The target is an NlpC/P60 domain-containing protein from the Terrabacteria group.

Target sequence: MASRSSYRLDELFQRTVQPLLGVPYRWGGASPSGFDCSGFTQYVYKKFDVSLPRTASQQFEKGTKVSTSSMQPGDLVFFDTGGGSISHVGIYMGAGKMAHAASGQGSVKINSIDWYLNHYRVVGVKRYL

Starting minibinder sequence: SRYAAVIRAAKRLKKLYDEGKISEAQLRKYLYKIIKKAVKLEMDGEYADRKFSKIFGKHYPEVRDRYLEEQ

The predicted pose of the binder on its target:
Amino acid sequence: MASRSSYRLDELFQRTVQPLLGVPYRWGGASPSGFDCSGFTQYVYKKFDVSLPRTASQQFEKGTKVSTSSMQPGDLVFFDTGGGSISHVGIYMGAGKMAHAASGQGSVKINSIDWYLNHYRVVGVKRYL
Amino acid sequence: SRYAAVIRAAKRLKKLYDEGKISEAQLRKYLYKIIKKAVKLEMDGEYADRKFSKIFGKHYPEVRDRYLEEQ
């Protein structure tokens, strides 16, 4: 049990994501030289000593299932952006925000998750912490 | 567009497979090369997922995942 106030998940993820903002989107990328969606989540979770698998589909196959109404900071949110299979993943940051590397955004950004929830099919949410 | 040639190559590859002119192993080998080319051309991964899933069905995510794991 985390009984210390310094272990707030929103603060931990904010600190980890902050230096990555603006890193360019690059399909196949998994480092600060460029990320795709699942390369970004993999890199962030490495800072928490959690080894995520490389692809969004694989990341969806593991972790604990969470309903969208019960999301907390750190949860991975998975979308089908129109191809009939999982094609995007982001990190829920709390307060209706998501950190992600999306090609349409050009780089790593924190956006309102509402646009994605309203425009794409949410495949599910997974918790790894 | 610069992606049109890659998409045409993908469609030709699928046609050869559907006609029985290449094996599943050959399909997967050449699809791997198409994905590598698309990545080098900086094709949008979400766009690629839509286009290649439509052309190759289940072969695409399996070969894509292998390619990404090997990077």

All structures and outcomes described here are a structural model's predictions, plausible but not verified by measurement.

## Mutant 1: Ser53→Arg

Ser53, in the binder's third helix, grazes Gly83 and Ser85 in a glycine-rich loop of the target. With arginine in its place, the mutant ranks about level with the starting sequence, which remains the working design. Arg53 rests against Gly83, but glycine has no side chain to pair with a charge, which may be why the extra reach brings no benefit.

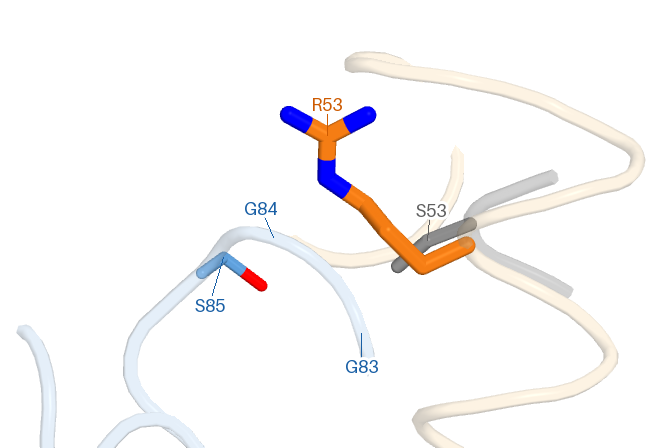
Ser53→Arg, with the old side chain in gray, the new one in orange, and target residues Gly83, Gly84 and Ser85 in blue. Only one of the repeated predictions is pictured each time, with dashes for its possible hydrogen bonds; the description keeps to bonds found in a majority of the models.

## Mutant 2: Glu69→Lys

Glu69, in the binder's fourth helix, forms a hydrogen bond with the target's Gln58. Reversing its charge with lysine is predicted to diminish binding, and the substitution is dropped. The mutant has no reliable bound position from which to read new contacts. Lysine cannot accept a hydrogen bond as glutamate does, and it may also be repelled by the target's nearby Arg54.

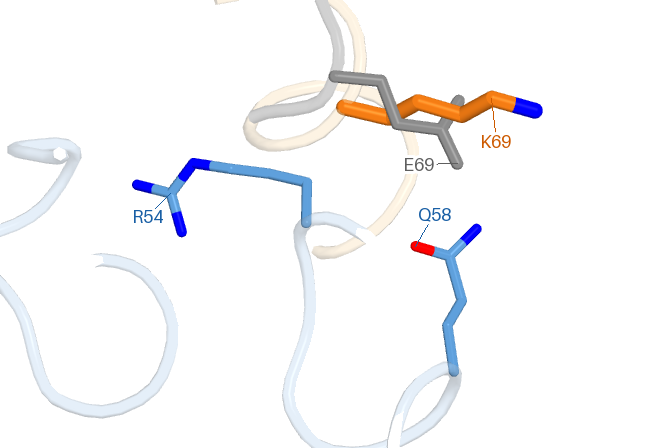
Glu69→Lys beside the target's Arg54 and Gln58.

## Mutant 3: Leu68→Ile/Glu69→Asp

Two neighbors in the binder's fourth helix change together: Leu68, which lies against the target's Thr55, and Glu69, the partner of Gln58. The pair ranks worse than the working design and is set aside. How the mutant would dock is uncertain. Aspartate keeps the charge but may fall short of Gln58, while isoleucine branches close to the backbone and suits a helix less well than leucine. Either could be responsible.

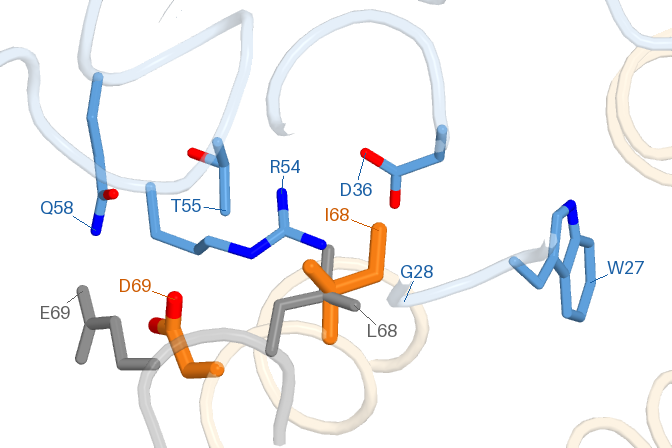
Leu68→Ile/Glu69→Asp with target residues including Trp27, Arg54, Thr55 and Gln58.

## Mutant 4: Arg50→Leu/Asp65→Asn

The binder's Arg50, in the third helix, lies along the target's Gly82 and Gly83, while Asp65, in the fourth, touches Thr55 and hydrogen-bonds to it. Substituting leucine and asparagine gives a predicted loss, so both originals stay. No dependable complex emerges. Leucine may be a poor match for the loop's polar backbone, or asparagine may weaken the bond to Thr55, but the two effects cannot be separated.

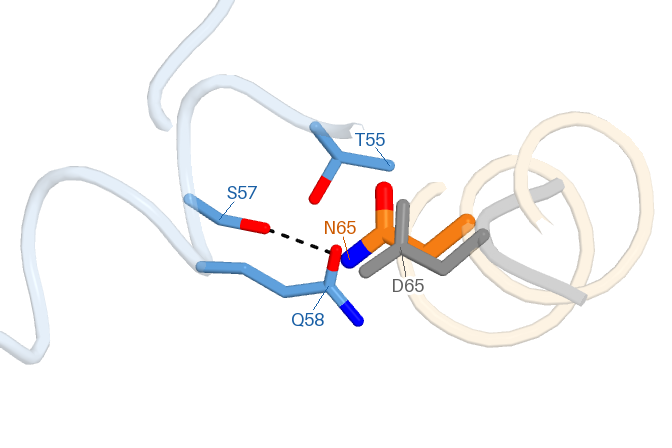
Asp65→Asn near the target's Thr55, Ser57 and Gln58.

## Mutant 5: Ile35→Val/Glu46→Arg

Ile35, in the binder's second helix, only brushes the target's Trp27, and Glu46, in the third, hydrogen-bonds to the target's His88. Shortening the first and reversing the charge of the second yields a mutant that ranks worse and is discarded. Its placement on the target is unresolved. Arginine is the more drastic chemical change, though the smaller valine could also loosen the binder's own packing.

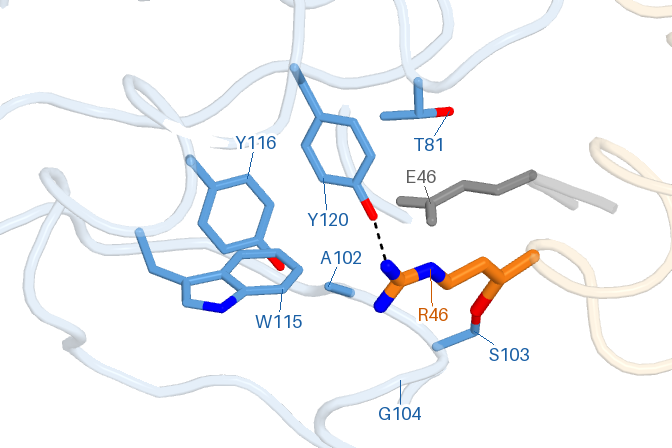
Glu46→Arg among target residues including Thr81, Ser103 and Tyr120.

## Mutant 6: Glu46→Phe

Here the binder's Glu46 changes alone, trading the carboxylate that bonds to His88 for an aromatic ring. Predicted binding is essentially unchanged, and the working design keeps glutamate.

Phe46 nestles against the target's Thr81, His88 and Tyr120, and its backbone hydrogen-bonds to Ser103. Elsewhere, the binder's Arg64 gains contact with Trp27 and a hydrogen bond to the backbone of Ile86, while its Asp44 stops leaning on Ser103. The new contacts apparently offset those given up, suggesting that position 46 does not require an acid.

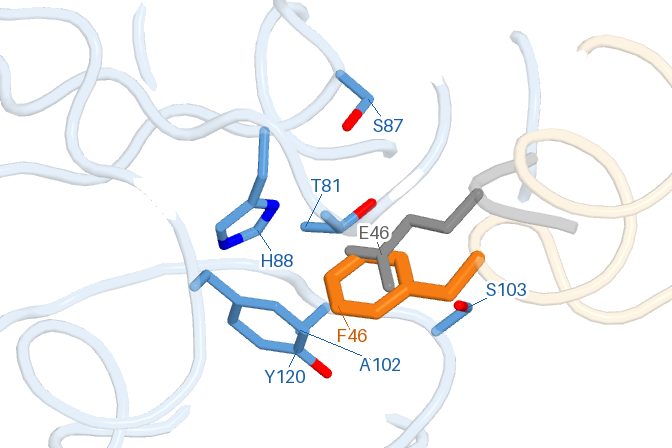
Glu46→Phe with the target's Thr81, His88, Ser103 and Tyr120.

## Mutant 7: Tyr60→Val

Tyr60, in the binder's fourth helix, makes only glancing contact with the target's Trp27. Valine at this position is a predicted loss, and tyrosine is retained. The mutant cannot be placed with confidence, and so faint an original contact does not explain the result. The large ring may instead help hold the binder's own helices in position.

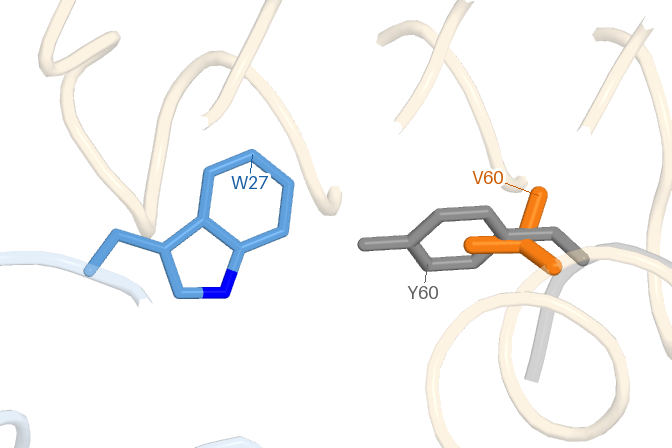
Tyr60→Val, laid onto the earlier design's pose, with the target's Trp27.

## Mutant 8: Glu69→Leu

Leucine puts a nonpolar side chain where the binder's Glu69 hydrogen-bonds to the target's Gln58. The mutant ranks worse, leaving the working design as it is. No trustworthy bound structure is available. Leucine is comfortable in helices and adds no positive charge, so the likely cost is the missing carboxylate itself.

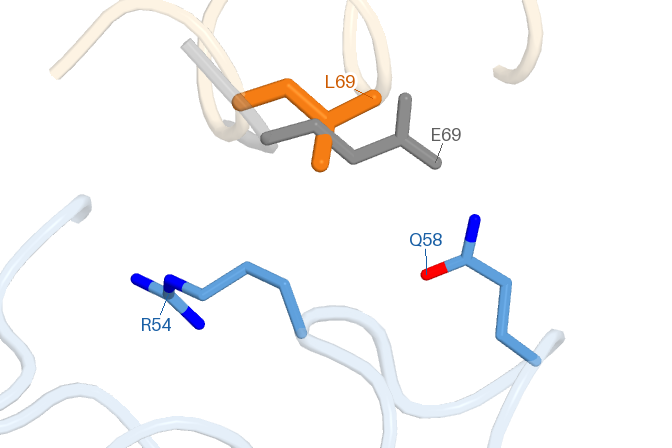
Glu69→Leu alongside target residues Arg54 and Gln58.

## Mutant 9: Glu69→Trp

Tryptophan offers a broad aromatic surface in exchange for the bond between the binder's Glu69 and the target's Gln58. The substitution is predicted to diminish binding and is not adopted. Again the docking is uncertain. With basic, aliphatic and aromatic replacements all falling behind, this polar patch seems to prefer a negatively charged hydrogen-bond acceptor.

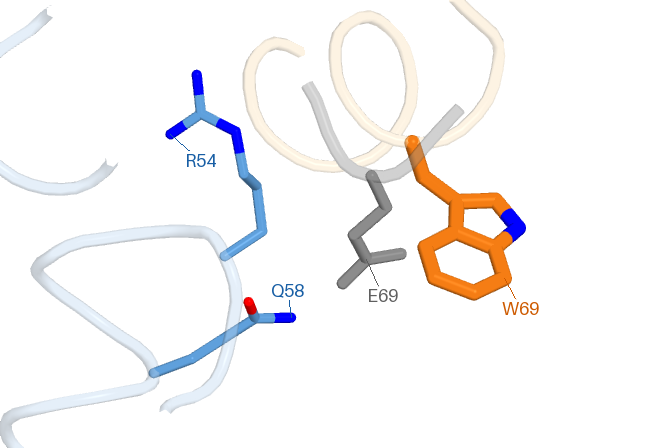
Glu69→Trp next to Arg54 and Gln58 of the target.

## Mutant 10: Ala38→Val/Asp49→Asn

The binder's Ala38, in the second helix, skims the target's Trp27, and Asp49, in the third, sits against the target's Ser87. Enlarging one and neutralizing the other produces a predicted loss, and neither substitution is kept. The new contacts cannot be assigned reliably. Valine might crowd its neighbors or strain the helix, and asparagine alters the charge without adding reach, but the blame cannot be pinned on either.

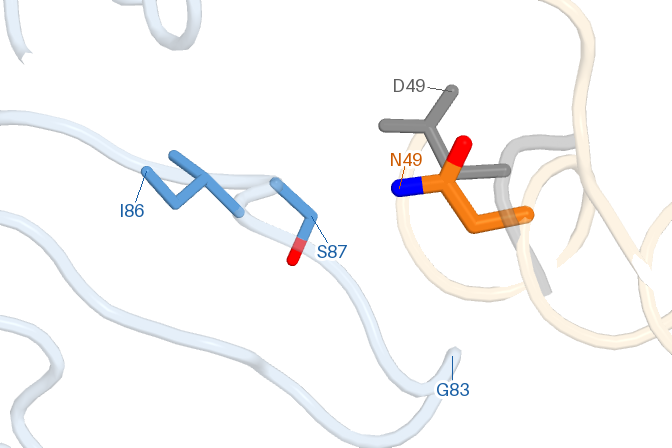
Asp49→Asn, superimposed on the earlier design's pose, with the target's Gly83, Ile86 and Ser87.

## Mutant 11: Glu46→Lys

Lysine replaces the binder's Glu46, the hydrogen-bond partner of the target's His88. This ranks worse, so glutamate stays. The mutant has no well-defined position on the target. Because uncharged phenylalanine is tolerated here, the trouble probably lies more in adding a positive charge than in removing the acid, a reading that also fits the double mutant containing Arg46.

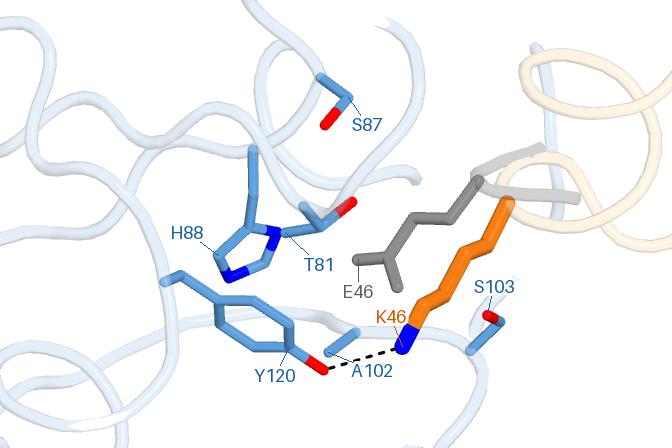
Glu46→Lys amid target residues including Thr81, His88 and Tyr120.

## Mutant 12: Asp49→Gln

The binder's Asp49, which rests on the target's Ser87, becomes a neutral amide one carbon longer. The result is a predicted gain, and this mutant becomes the working design.

Gln49 keeps the Ser87 contact and adds hydrogen bonds to the target's Ser85 and to the backbone of Gly82, although the binder's Glu46 loses its bond to His88. A glycine-rich loop leaves its backbone accessible, and an amide can both donate and accept hydrogen bonds there. Length probably matters too: the shorter asparagine brings no gain in mutant 10, though the accompanying Val38 clouds that comparison.

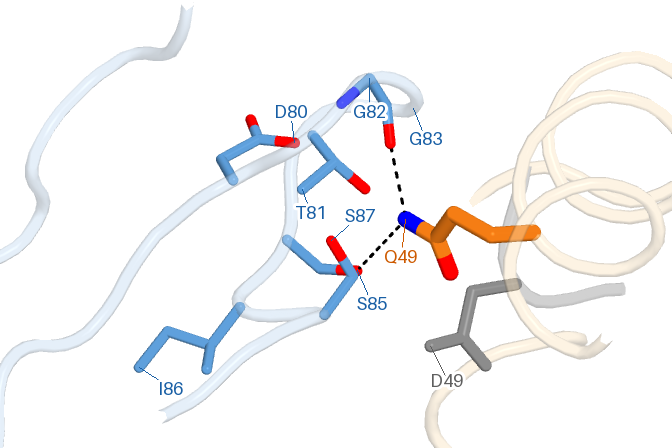
Asp49→Gln with target residues including Gly82, Gly83, Ser85 and Ser87.

## Mutant 13: Gly45→Thr

Gly45, at the start of the binder's third helix, has only marginal contact with the target's Tyr25, Trp27 and Ser103. With threonine here, the mutant ranks far better than the working design, and Thr45 is carried forward alongside Gln49.

Thr45 fits against those same target residues, and its backbone hydrogen-bonds to Ser103. Nearby, the binder's Ala38 settles onto Trp27 as Ile35 draws away, and Asp44 loses its close packing with Ser103. The likely explanation is that a side chain fills space that glycine leaves empty beside the aromatic rings. Replacing a flexible glycine may also steady the start of the helix.

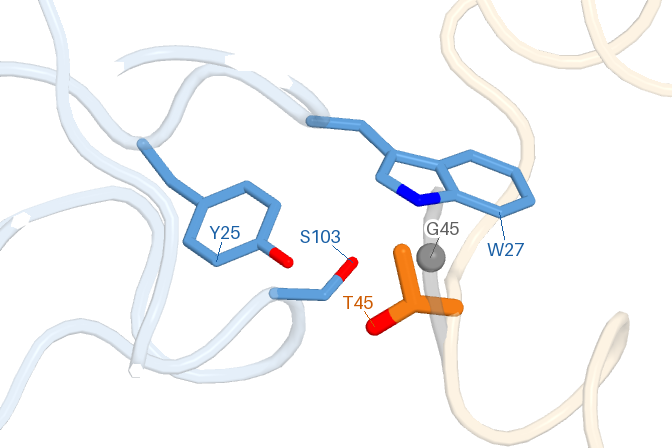
Gly45→Thr beside the target's Tyr25, Trp27 and Ser103.

## Mutant 14: Asp44→Gln/Thr45→Met

Asp44, in the binder loop leading into the third helix, hydrogen-bonds to the target's Ser103. Its neighbor Thr45 touches Tyr25, Trp27 and Ser103, with a backbone bond to that serine. Lengthening both side chains is predicted to boost binding, and the pair enters the working design.

Gln44 lies against Ser103 without the hydrogen bond, while Met45 presses on Trp27 and preserves the backbone bond to Ser103. The backbone of the binder's Met43 now bonds to Trp27, and Glu46 meets Ser103 and bonds to the backbone of the target's Gly104. In exchange, Ala38 leaves Trp27, and the hydrogen bonds from Glu46 to Tyr120 and from Asp65 to Thr55 disappear. Methionine's flexible, sulfur-containing chain suits an aromatic surface and may help this segment reseat, but neither substitution is tested alone, so the credit belongs to the pair.

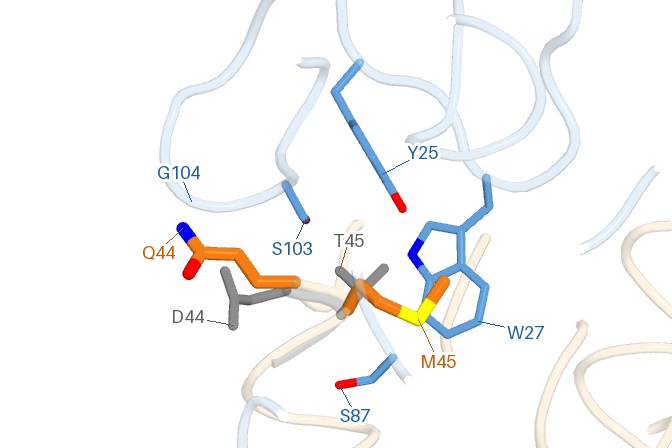
Asp44→Gln/Thr45→Met with the target's Tyr25, Trp27, Ser87, Ser103 and Gly104.

## Mutant 15: Asp65→Thr

In the working design, Asp65 of the fourth helix still touches the target's Thr55 but no longer hydrogen-bonds to it. Threonine brings a large predicted loss and is rejected. No convincing complex is found, and the old contact alone hardly accounts for such a drop. Threonine's branching may disturb the helix, or the negative charge may matter near the target's Arg54, which would also fit the loss in the mutant containing Asn65.

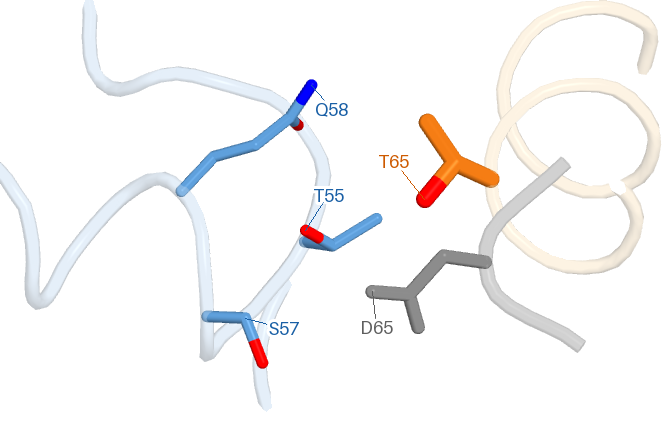
Asp65→Thr near target residues Thr55, Ser57 and Gln58.

## Mutant 16: Leu68→Trp

The binder's Leu68, originally against Thr55, lies on the target's Trp27 in the working design. Enlarged to tryptophan, it gives a mutant that ranks far worse, so leucine remains.

Trp68 contacts Thr55 instead of Trp27. The binder's Glu69 also parts from Arg54, and Gln49 loses its hydrogen bond to the backbone of Ser85. The bulky ring probably cannot fit where leucine does, and may shift the binder enough to disturb contacts on another helix.

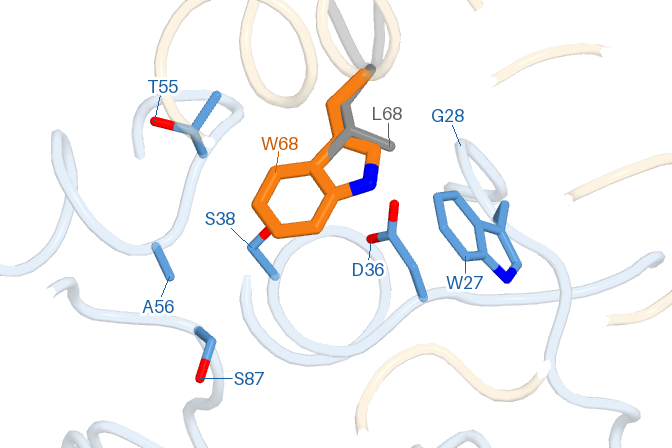
Leu68→Trp among target residues including Trp27, Gly28, Asp36 and Thr55.

## Mutant 17: Met45→His/Gln49→Met

Both substitutions fall in the binder's third helix, where Met45 leans on the target's Trp27 and Gln49 hydrogen-bonds to Gly82 and Ser85 while touching Ser87. Together they are predicted to diminish binding sharply, and the working design stands.

His45 contacts Tyr25 and Trp27, keeps the backbone bond to Ser103 and adds a hydrogen bond to the backbone of Ser87. Met49 touches Gly83 and Ser87 but makes none of glutamine's hydrogen bonds. In the binder's fourth helix, Arg64 gains contact with Trp27, Tyr67 loses it, and Glu69 separates from Arg54. Losing the polar hold on the glycine-rich loop is a plausible cause, although histidine may contribute.

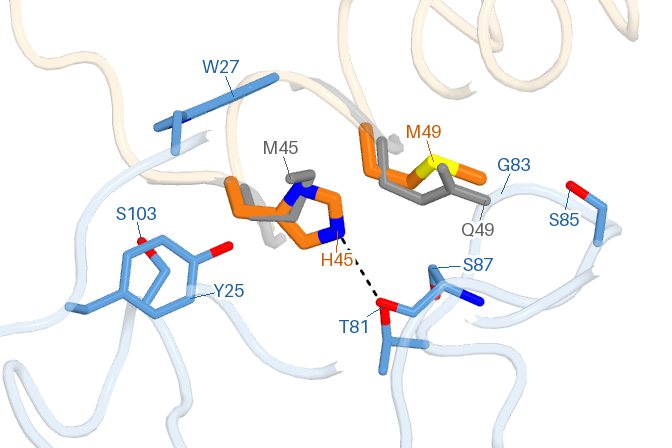
Met45→His/Gln49→Met with target residues including Tyr25, Trp27, Gly83, Ser85 and Ser87.

## Mutant 18: Met43→Asp

Met43, in the loop between the binder's second and third helices, hydrogen-bonds through its backbone to the target's Trp27. The aspartate mutant ranks far worse and is not taken forward. Its bound arrangement is uncertain, and the contact does not explain the loss, since aspartate has the same backbone. Methionine's nonpolar side chain may anchor the loop within the binder in a way that a short, charged one cannot.

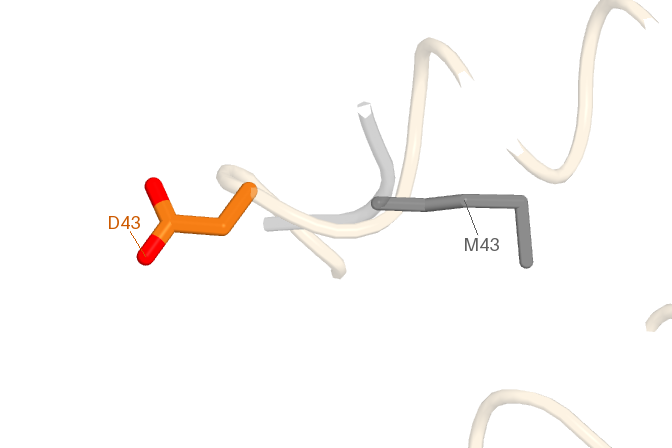
Met43→Asp, with no target residue close enough to be drawn.

## The final design and what the target favors

The best design overall is mutant 14, which carries Asp44→Gln/Gly45→Met/Asp49→Gln relative to the start. It ranks far better than the starting design, and its interface is predicted with confidence.

Final sequence: SRYAAVIRAAKRLKKLYDEGKISEAQLRKYLYKIIKKAVKLEMQMEYAQRKFSKIFGKHYPEVRDRYLEEQ

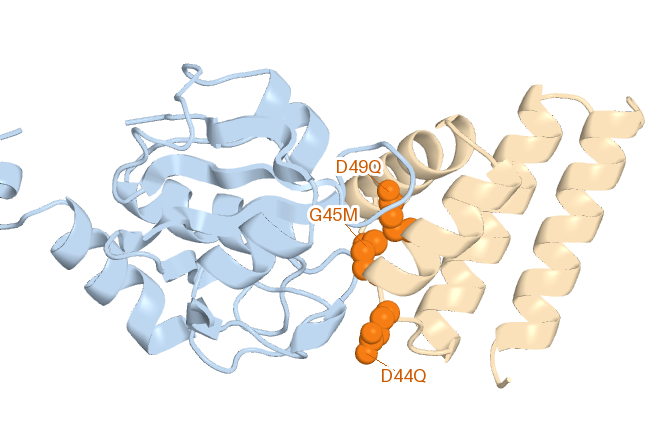
The whole final complex, with the target in pale blue, the binder in pale orange, and side chains that differ from the start as orange spheres.

The predictions favor a binder that surrounds the target's Trp27 with largely nonpolar side chains, here Val39, Met45, Ala48, Tyr67 and Leu68. Position 45 benefits from a real side chain: threonine gives a large predicted gain over glycine, and methionine paired with Gln44 adds to it. Backbone hydrogen bonds from Met43 to Trp27 and from Met45 to Ser103 appear to locate this segment.

Around that center, the predictions favor polar side chains with enough reach. Glutamine at binder position 49 bonds to the target's Gly82 and Ser85, and glutamate at 69 bonds to Gln58 while lying against Arg54 and Thr55. There is some latitude at 46 (glutamate or phenylalanine) and 53 (serine or arginine), at least in the starting design.

They disfavor a positive charge at 46, any tested departure from Glu69, and a ring as large as tryptophan at 68. Met43, Tyr60 and Asp65 are also best kept: their side chains do little visible work at the interface, yet every replacement tried is predicted to diminish binding.